# Editing a helical minibinder against a Comamonas four-helix bundle

The starting design was an 84-residue minibinder that laid its first two helices across its target, a four-helix bundle protein from Comamonas. All structures and binding changes described here were predicted by computation, and none was measured.

Target sequence: MALTTDLDIYKQASGLLSLAIDVQAQIPRAFRASMGCRIADECVELLVLIGRANAARTGPARAAHIDALLERLEVARFLLRAAHDHKQRLISTSLWTRSIAISDSISKQAHGWLKSARQRP

Starting binder sequence: MDEEELEFLLRNFKRQVRKFKKAYKVLKKAFPENPEELREVWKKLLKKLVKTFAKQLDDDDELAKKVKKLMKKMMKEFFKKIDQ

Computed backbone of the complex, before any changes:
């Protein structure tokens, strides 16, 4: 039942979670609870929403999960940008740039998936 | 690292492991056709999480050693569940 695109988005989201764990290690101890752990939590939620969207039995139910996925992705993007743009540069430009590449891939796949889900009853 | 910092670290680790377990259960049901790939991805993620938290522990502190041992035990228990 899983589409190839759905499997690829799962792989990208898994990569983003792996990167979020690297972010936790790079963020100074003072900011780990407020920023580091929060970013990882959002990335875990992306995976949960991908799974729920894949398991959904109707187009509208699937679309609702993908809409939630896109919202949580924007939260993760904001937190990663905030960590990078922080006065003390909490994460490197290298980590941030990698996160953009992965999150852009997830966004593109999620939008395509959303379009497909909206065309099904 | 003092006792309060160790307790906070352990609490955050336990919380994140709980979130990993919940996500894995959802994904296992959502992607039933490729369970070996899911298992391998999540084993790598959890090992990475343990390594990241363990790096914050002082190997010379007896309480930190106990916390590190507990974290590794929790990881092994998680792997037992995903191998079932």
């Amino acid at each position: 039942m899983a589409l190839t695109t759905d499997l690829d988005i799962y792989k990208q989201a898994s990569g983003l979670l792996s990167l979020a764990i690297d972010v936790q290690a790079q963020i100074p101890r003072a900011f780990r609870a407020s920023m580091g752990c929060r970013i990882a939590d959002e990335c875990v939620e992306l995976l949960v929403l991908i799974g729920r969207a894949n398991a959904a039995r109707t187009g509208p139910a699937r679309a609702a999960h993908i809409d939630a996925l896109l919202e949580r992705l924007e939260v993760a993007r904001f937190l990663l940008r905030a960590a990078h743009d922080h006065k003390q540069r909490l994460i490197s430009t290298s980590l941030w740039t990698r996160s953009i590449a992965i999150s852009d891939s997830i966004s593109k796949q999620a939008h395509g998936w959303l379009k497909s889900a909206r065309q099904r009853p | 690292m003092d006792e309060e910092e160790l307790e906070f670290l352990l609490r955050n680790f336990k919380r994140q492991v709980r979130k990993f377990k919940k996500a894995y259960k959802v994904l296992k049901k959502a992607f039933p056709e490729n369970p070996e790939e899911l298992r391998e991805v999540w084993k790598k993620l959890l090992k990475k999480l343990v390594k990241t938290f363990a790096k914050q522990l002082d190997d010379d502190d007896e309480l930190a050693k106990k916390v590190k041992k507990l974290m590794k035990k929790m990881m092994k228990e998680f792997f037992k569940k995903i191998d079932q």

On binder helix 1, Phe20, Val26 and Leu27 covered a largely nonpolar stretch that included target Tyr10, Leu17, Val44, Leu47 and Val48. From helix 2, Trp42 hydrogen-bonded to target Tyr10, while Leu45 and Leu49 rested on target Leu17 and Ile21, respectively. Around this center, salt bridges joined binder Glu5, Arg15, Glu37 and Lys48 to target Arg29, Asp41, Lys11 and Asp22, in that order. This sequence served as the first working design, the one from which a mutant was made and against which it was judged.

## 1. Gln16Arg

The helix 1 edit Gln16Arg was predicted to impair binding. Glutamine had hydrogen-bonded to target Gln24, whereas arginine reached the backbone of target Cys37, touched Ala40 and formed a salt bridge with Asp41. Binder Glu5 also lost its bridge to target Arg29. The new contacts apparently did not make up for the old arrangement, and the edit was dropped.

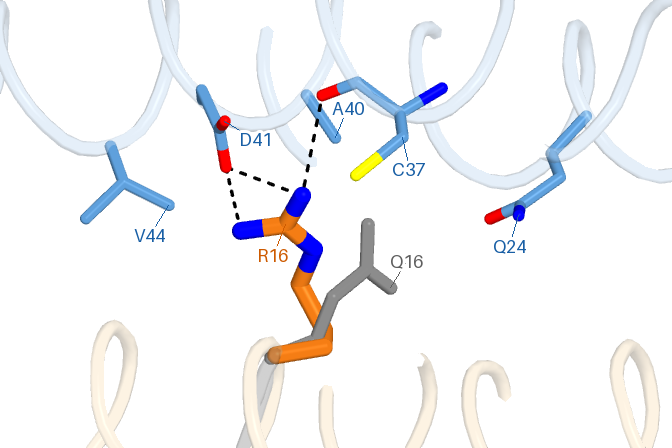
Gln16Arg, with the old side chain in gray, the new one in orange and target residues, including Gln24, Cys37 and Asp41, in blue. These views use one predicted model apiece and draw its polar contacts as dashes; the text goes by what most predictions agree on, which may be fewer bonds.

## 2. Leu49Met

With Leu49Met on helix 2, the modelled interaction got weaker. Branched leucine had sat against target Ile21, which the more flexible methionine only grazed. That alone did not establish the cause, but leucine stayed.

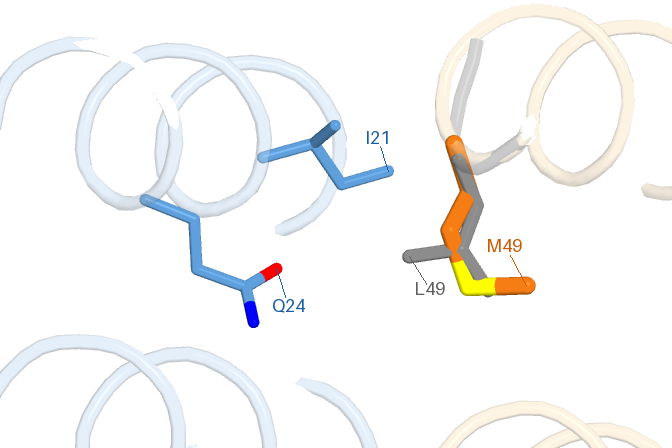
Leu49Met beside target Ile21 and Gln24.

## 3. Glu5Lys and Phe20Leu

Together, Glu5Lys and Phe20Leu on helix 1 were predicted to impair binding severely. Lysine put a positive charge beside target Arg29, where there had been a salt bridge. Leucine scarcely reached target Leu17 and Val44, which the larger aromatic ring had covered, and binder Trp42 lost its hydrogen bond to target Tyr10. Repulsion, poorer filling or both could have been responsible, and neither edit was kept.

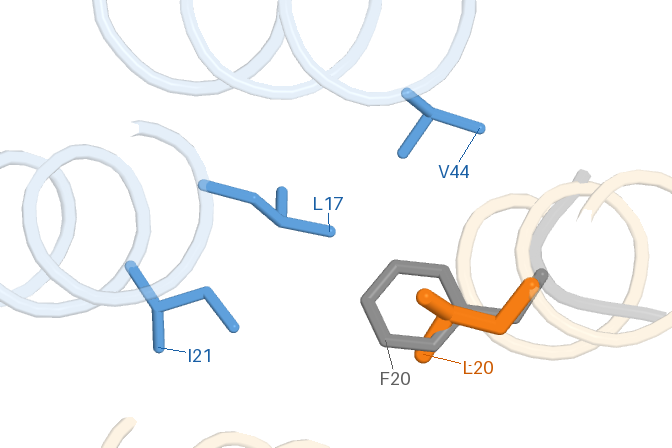
Phe20Leu with target Leu17, Ile21 and Val44.

## 4. Leu49Ser

Leu49Ser left predicted binding about the same and was not adopted. Small, polar serine gave up most of leucine's contact with target Ile21. Methionine had done so too and fared worse, so this contact did not explain the difference between the two mutants.

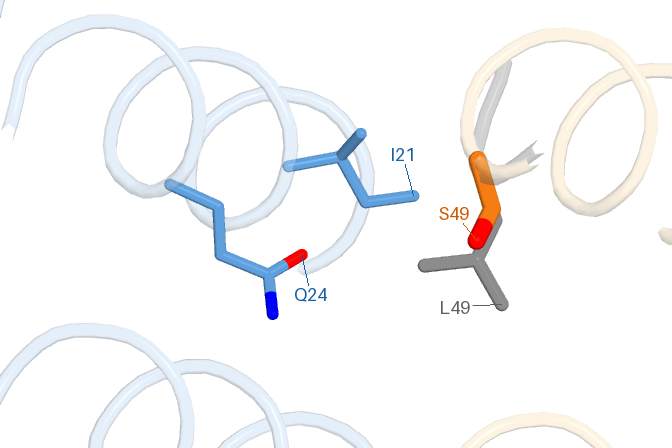
Leu49Ser near target Ile21 and Gln24.

## 5. Ala30Gly

Ala30Gly, at the end of helix 1, was predicted to improve binding. Removing the methyl group ended a contact with target Gly51 but preserved the backbone hydrogen bond to target Asn54, and neighboring binder Phe31 gained contact with target Leu7. Glycine's small size and backbone freedom may have let the following loop settle more comfortably. This mutant became the working design.

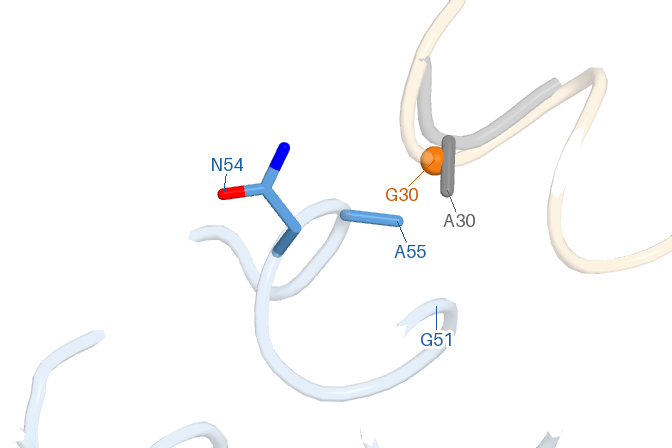
Ala30Gly opposite target Gly51, Asn54 and Ala55.

## 6. Asn12Tyr and Leu49Glu

The modelled interaction got much weaker with Asn12Tyr and Leu49Glu. Beforehand, binder Asn12 had brushed target Cys37 and binder Leu49 had leaned on target Ile21. The mutant could not be placed reliably on the target, so there were no new contacts to interpret. A bulky ring or a charge beside a nonpolar surface might have been disruptive, and both edits were discarded.

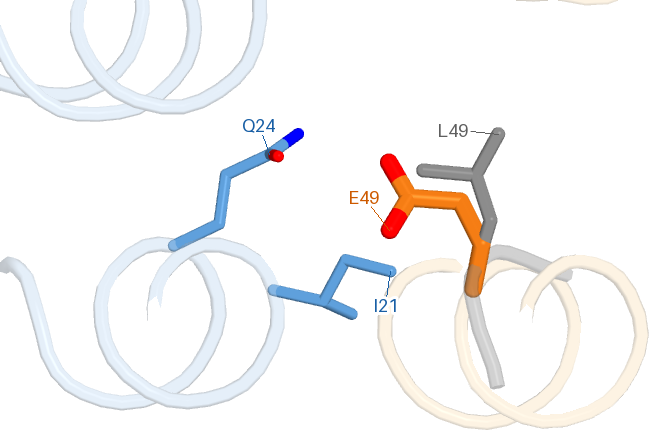
Leu49Glu near target Ile21 and Gln24, with the mutant superimposed on the working design's pose.

## 7. Gly30His

Gly30His was predicted to impair binding greatly. Histidine lay against target Gly51, Arg52 and Ala55, but the backbone hydrogen bond to target Asn54 disappeared, as did the contact between binder Phe31 and target Leu7. The order of glycine, then alanine, then histidine suggested that this helix end had little room for a side chain. Glycine remained.

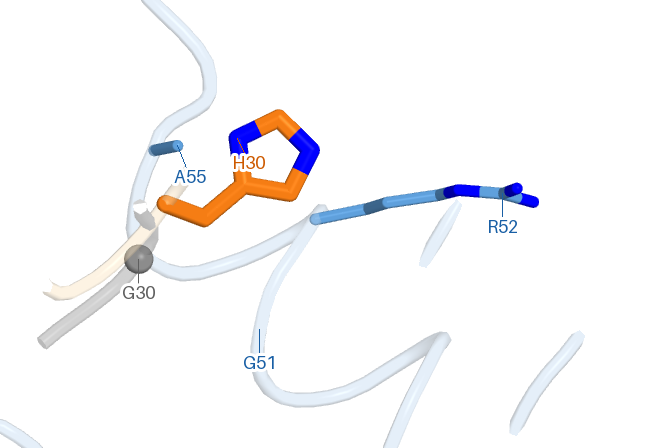
Gly30His against target Gly51, Arg52 and Ala55.

## 8. Val26Thr and Leu27Tyr

Combining Val26Thr with Leu27Tyr on helix 1 made the modelled interaction far weaker. Threonine kept valine's contacts with target Val48 and Arg52 but lost Gly51. Tyrosine still met target Tyr10, though it touched Ile50 in place of Leu47. Each edit brought a hydroxyl into a mostly nonpolar patch, and tyrosine added bulk, so either could have spoiled the fit. The pair was rejected.

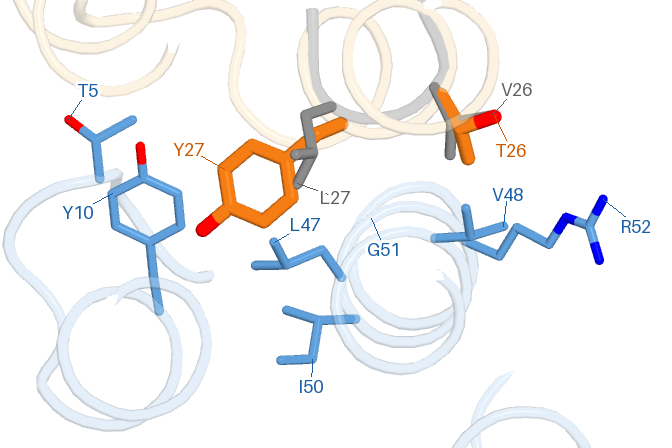
Val26Thr and Leu27Tyr among target Tyr10, Leu47, Val48, Ile50, Gly51 and Arg52.

## 9. Phe20Ile and Thr52Ile

The mutant carrying Phe20Ile and Thr52Ile was predicted to impair binding sharply and was set aside. Binder Ile20 lost target Leu17 and hardly reached Val44. On helix 2, Ile52 touched target Ile21, Gln24 and Ala25, where threonine in the working design had rested on Ala25. Both mutants lacking binder Phe20 had now fared badly, suggesting a need for its broad ring, although each carried a second edit.

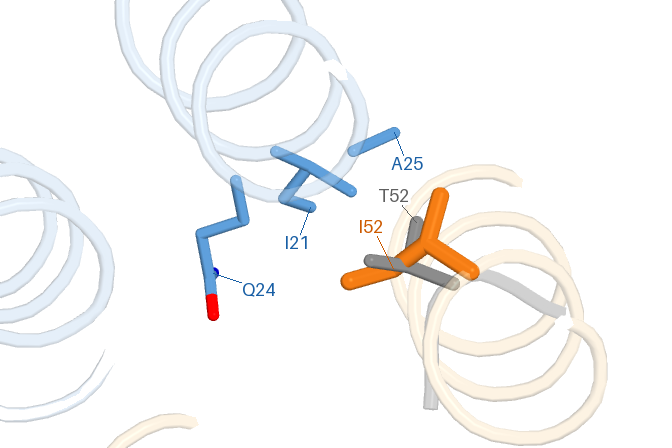
Thr52Ile with target Ile21, Gln24 and Ala25.

## 10. Gln56Glu and Lys81Glu

With Gln56Glu and Lys81Glu, the modelled interaction got stronger. On helix 2, Gln56 had hydrogen-bonded to target Arg32, and the similarly sized but negative glutamate formed salt bridges with both Arg29 and Arg32. Position 81, on helix 3, had no lasting target contact before or after. Charge pairing at position 56 was the likelier explanation, though neither edit was tried alone. Both joined Gly30 in the working design.

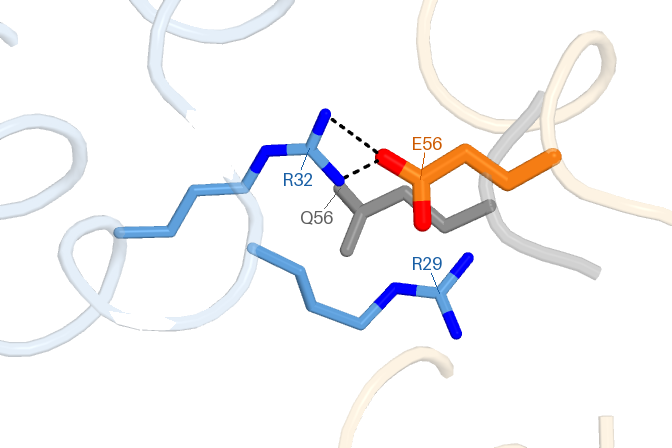
Gln56Glu facing target Arg29 and Arg32.

## 11. Lys68Ile and Glu77Asn

Predicted binding was essentially unchanged by Lys68Ile and Glu77Asn. Both removed charges from helix 3, at positions where neither the old nor the new side chains consistently met the target. That probably explained the indifference, and the edits were not carried forward.

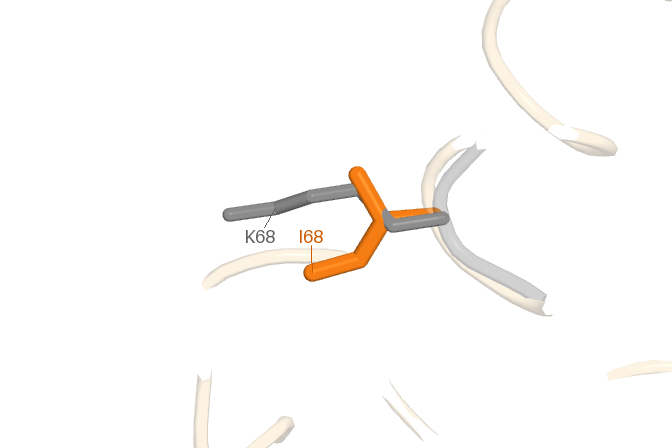
Lys68Ile, with no target residue near enough to show.

## 12. Asn12Arg and Asn34Leu

Asn12Arg and Asn34Leu made little difference to the modelled interaction and were not retained. The longer arginine lay along target Ala33 and Cys37, where asparagine had only skimmed the surface, while binder loop position 34 remained at the fringe of target Leu7. Elsewhere, binder Glu5 lost its salt bridge to target Arg29, and binder Glu37 and Val41 lost contact with target Leu7 and Tyr10, respectively. Gains and losses may have cancelled.

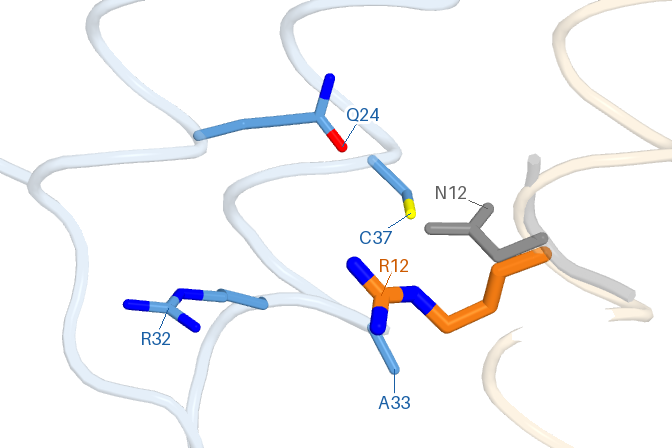
Asn12Arg near target Gln24, Arg32, Ala33 and Cys37.

## 13. Arg15Gln

Arg15Gln on helix 1 was predicted to leave binding much as it was. Glutamine gave up the salt bridge to target Asp41, but binder Lys19, one helical turn away, formed one instead. This neighboring positive charge plausibly compensated. The working design kept Arg15.

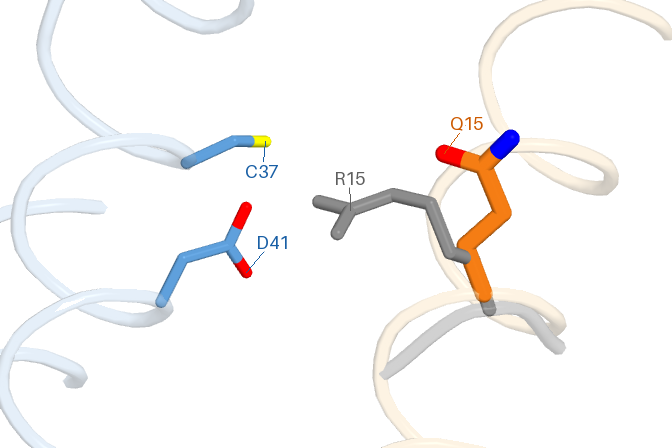
Arg15Gln beside target Cys37 and Asp41.

## 14. Glu37Lys

The modelled interaction got weaker with Glu37Lys on helix 2. Glutamate had paired with target Lys11 and touched Leu7, whereas lysine found no stable partner, and binder Phe31 also lost target Leu7. Reversing the charge probably loosened this end of the interface, so glutamate stayed.

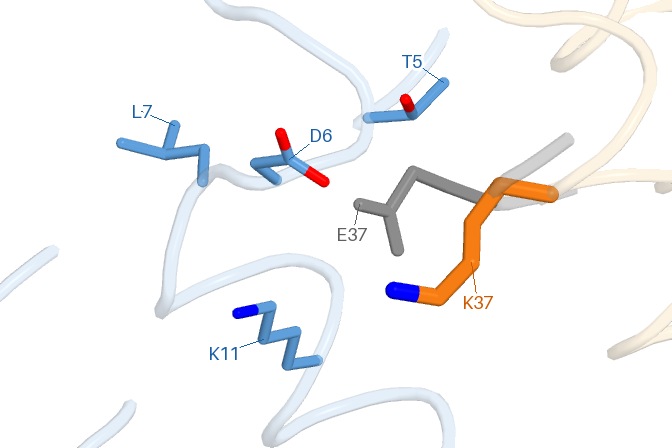
Glu37Lys with target Asp6, Leu7 and Lys11.

## 15. Lys19Glu and Lys48Ala

Lys19Glu with Lys48Ala was predicted to impair binding heavily. Binder Lys19 had lain against target Asp41, but glutamate left that like-charged neighbor and merely brushed target Val44. Binder Lys48 had hydrogen-bonded to the side chain and backbone of target Ser18, bridged to Asp22 and touched Ile21, and alanine preserved only the Ile21 contact. Removing positive charge near target acids was a plausible cost at either site. Neither edit was kept.

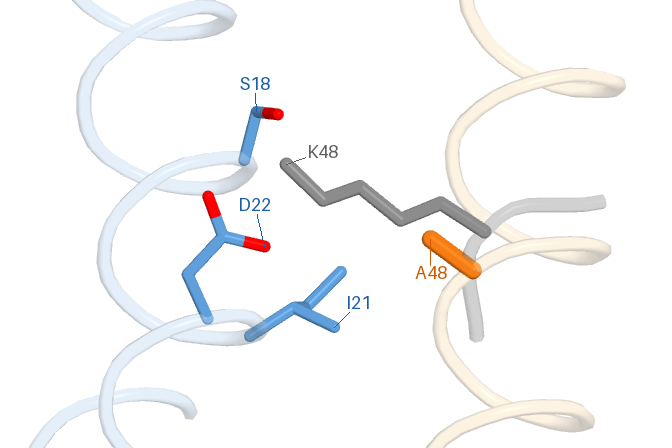
Lys48Ala opposite target Ser18, Ile21 and Asp22.

## 16. Lys68Ile

On its own, Lys68Ile left the modelled interaction about as strong as before and was not adopted. Neither side chain engaged the target. Binder Glu56 lost its bridge to target Arg29 for no evident reason, suggesting that this particular pairing was dispensable.

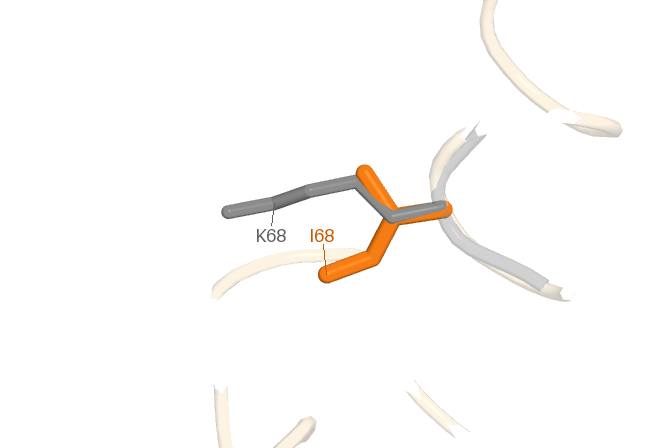
Lys68Ile as a single edit, with no target residue close enough to draw.

## 17. Leu45Lys and Leu49Glu

The helix 2 edits Leu45Lys and Leu49Glu made the modelled interaction much weaker. Binder Leu45 had covered target Leu17 and Ser18. Lysine still touched Leu17 and added hydrogen bonds to target Ser14 and Ser18, while binder Glu49 stayed against target Ile21. However, binder Phe20 lost target Leu17, and binder Gln16 lost its hydrogen bond to target Gln24. Stripping water from charged groups near the nonpolar center may have cost more than the new bonds returned. Both edits were dropped.

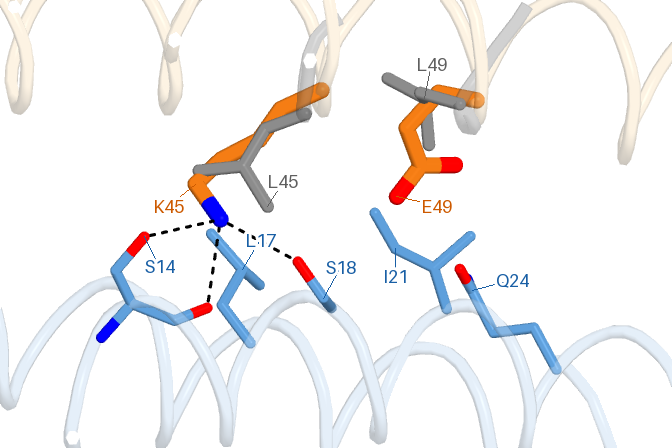
Leu45Lys and Leu49Glu along target Ser14, Leu17, Ser18, Ile21 and Gln24.

## The final design and what the target wants

The best design overall carried Ala30Gly, Gln56Glu and Lys81Glu. It was predicted to bind better than the starting design, and its interface was modelled with confidence.

Final binder sequence: MDEEELEFLLRNFKRQVRKFKKAYKVLKKGFPENPEELREVWKKLLKKLVKTFAKELDDDDELAKKVKKLMKKMMKEFFKEIDQ

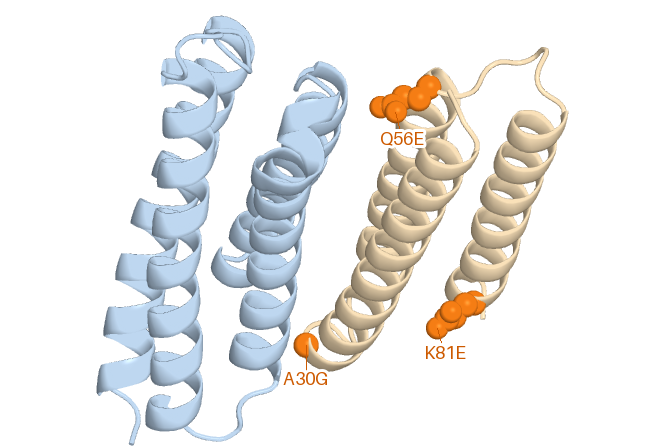
The final complex, with the target in pale blue, the binder in pale orange and side chains that differ from the start as orange spheres.

The predictions favored a well-filled hydrophobic center, with binder Phe20, Val26, Leu27, Trp42 and Leu45 covering target Tyr10, Leu17, Val44, Leu47 and Val48. Smaller side chains at position 20 and polar or charged ones at 26, 27 and 45 all appeared in much poorer mutants, though always in paired edits, and Trp42 was never varied. At binder position 30, glycine did best, with its backbone bonded to target Asn54 and the adjacent binder Phe31 reaching target Leu7.

Around that center, the predictions favored complementary polar groups: binder Glu37 by target Lys11, Glu56 by target Arg32, Gln16 by target Gln24, Lys48 by target Ser18 and Asp22, and a positive side chain within reach of target Asp41. The evidence for binder positions 48 and 56 again came from paired edits, while positions 68 and 77 tolerated the changes tried.

The predictions argued against bulk at binder position 30, arginine at 16 and charges matching those of nearby target residues. Position 49 accepted leucine or serine but did worse with methionine, and both paired mutants with glutamate there fared very poorly. Several poorer mutants gained contacts, so a new contact was best judged alongside whatever it displaced.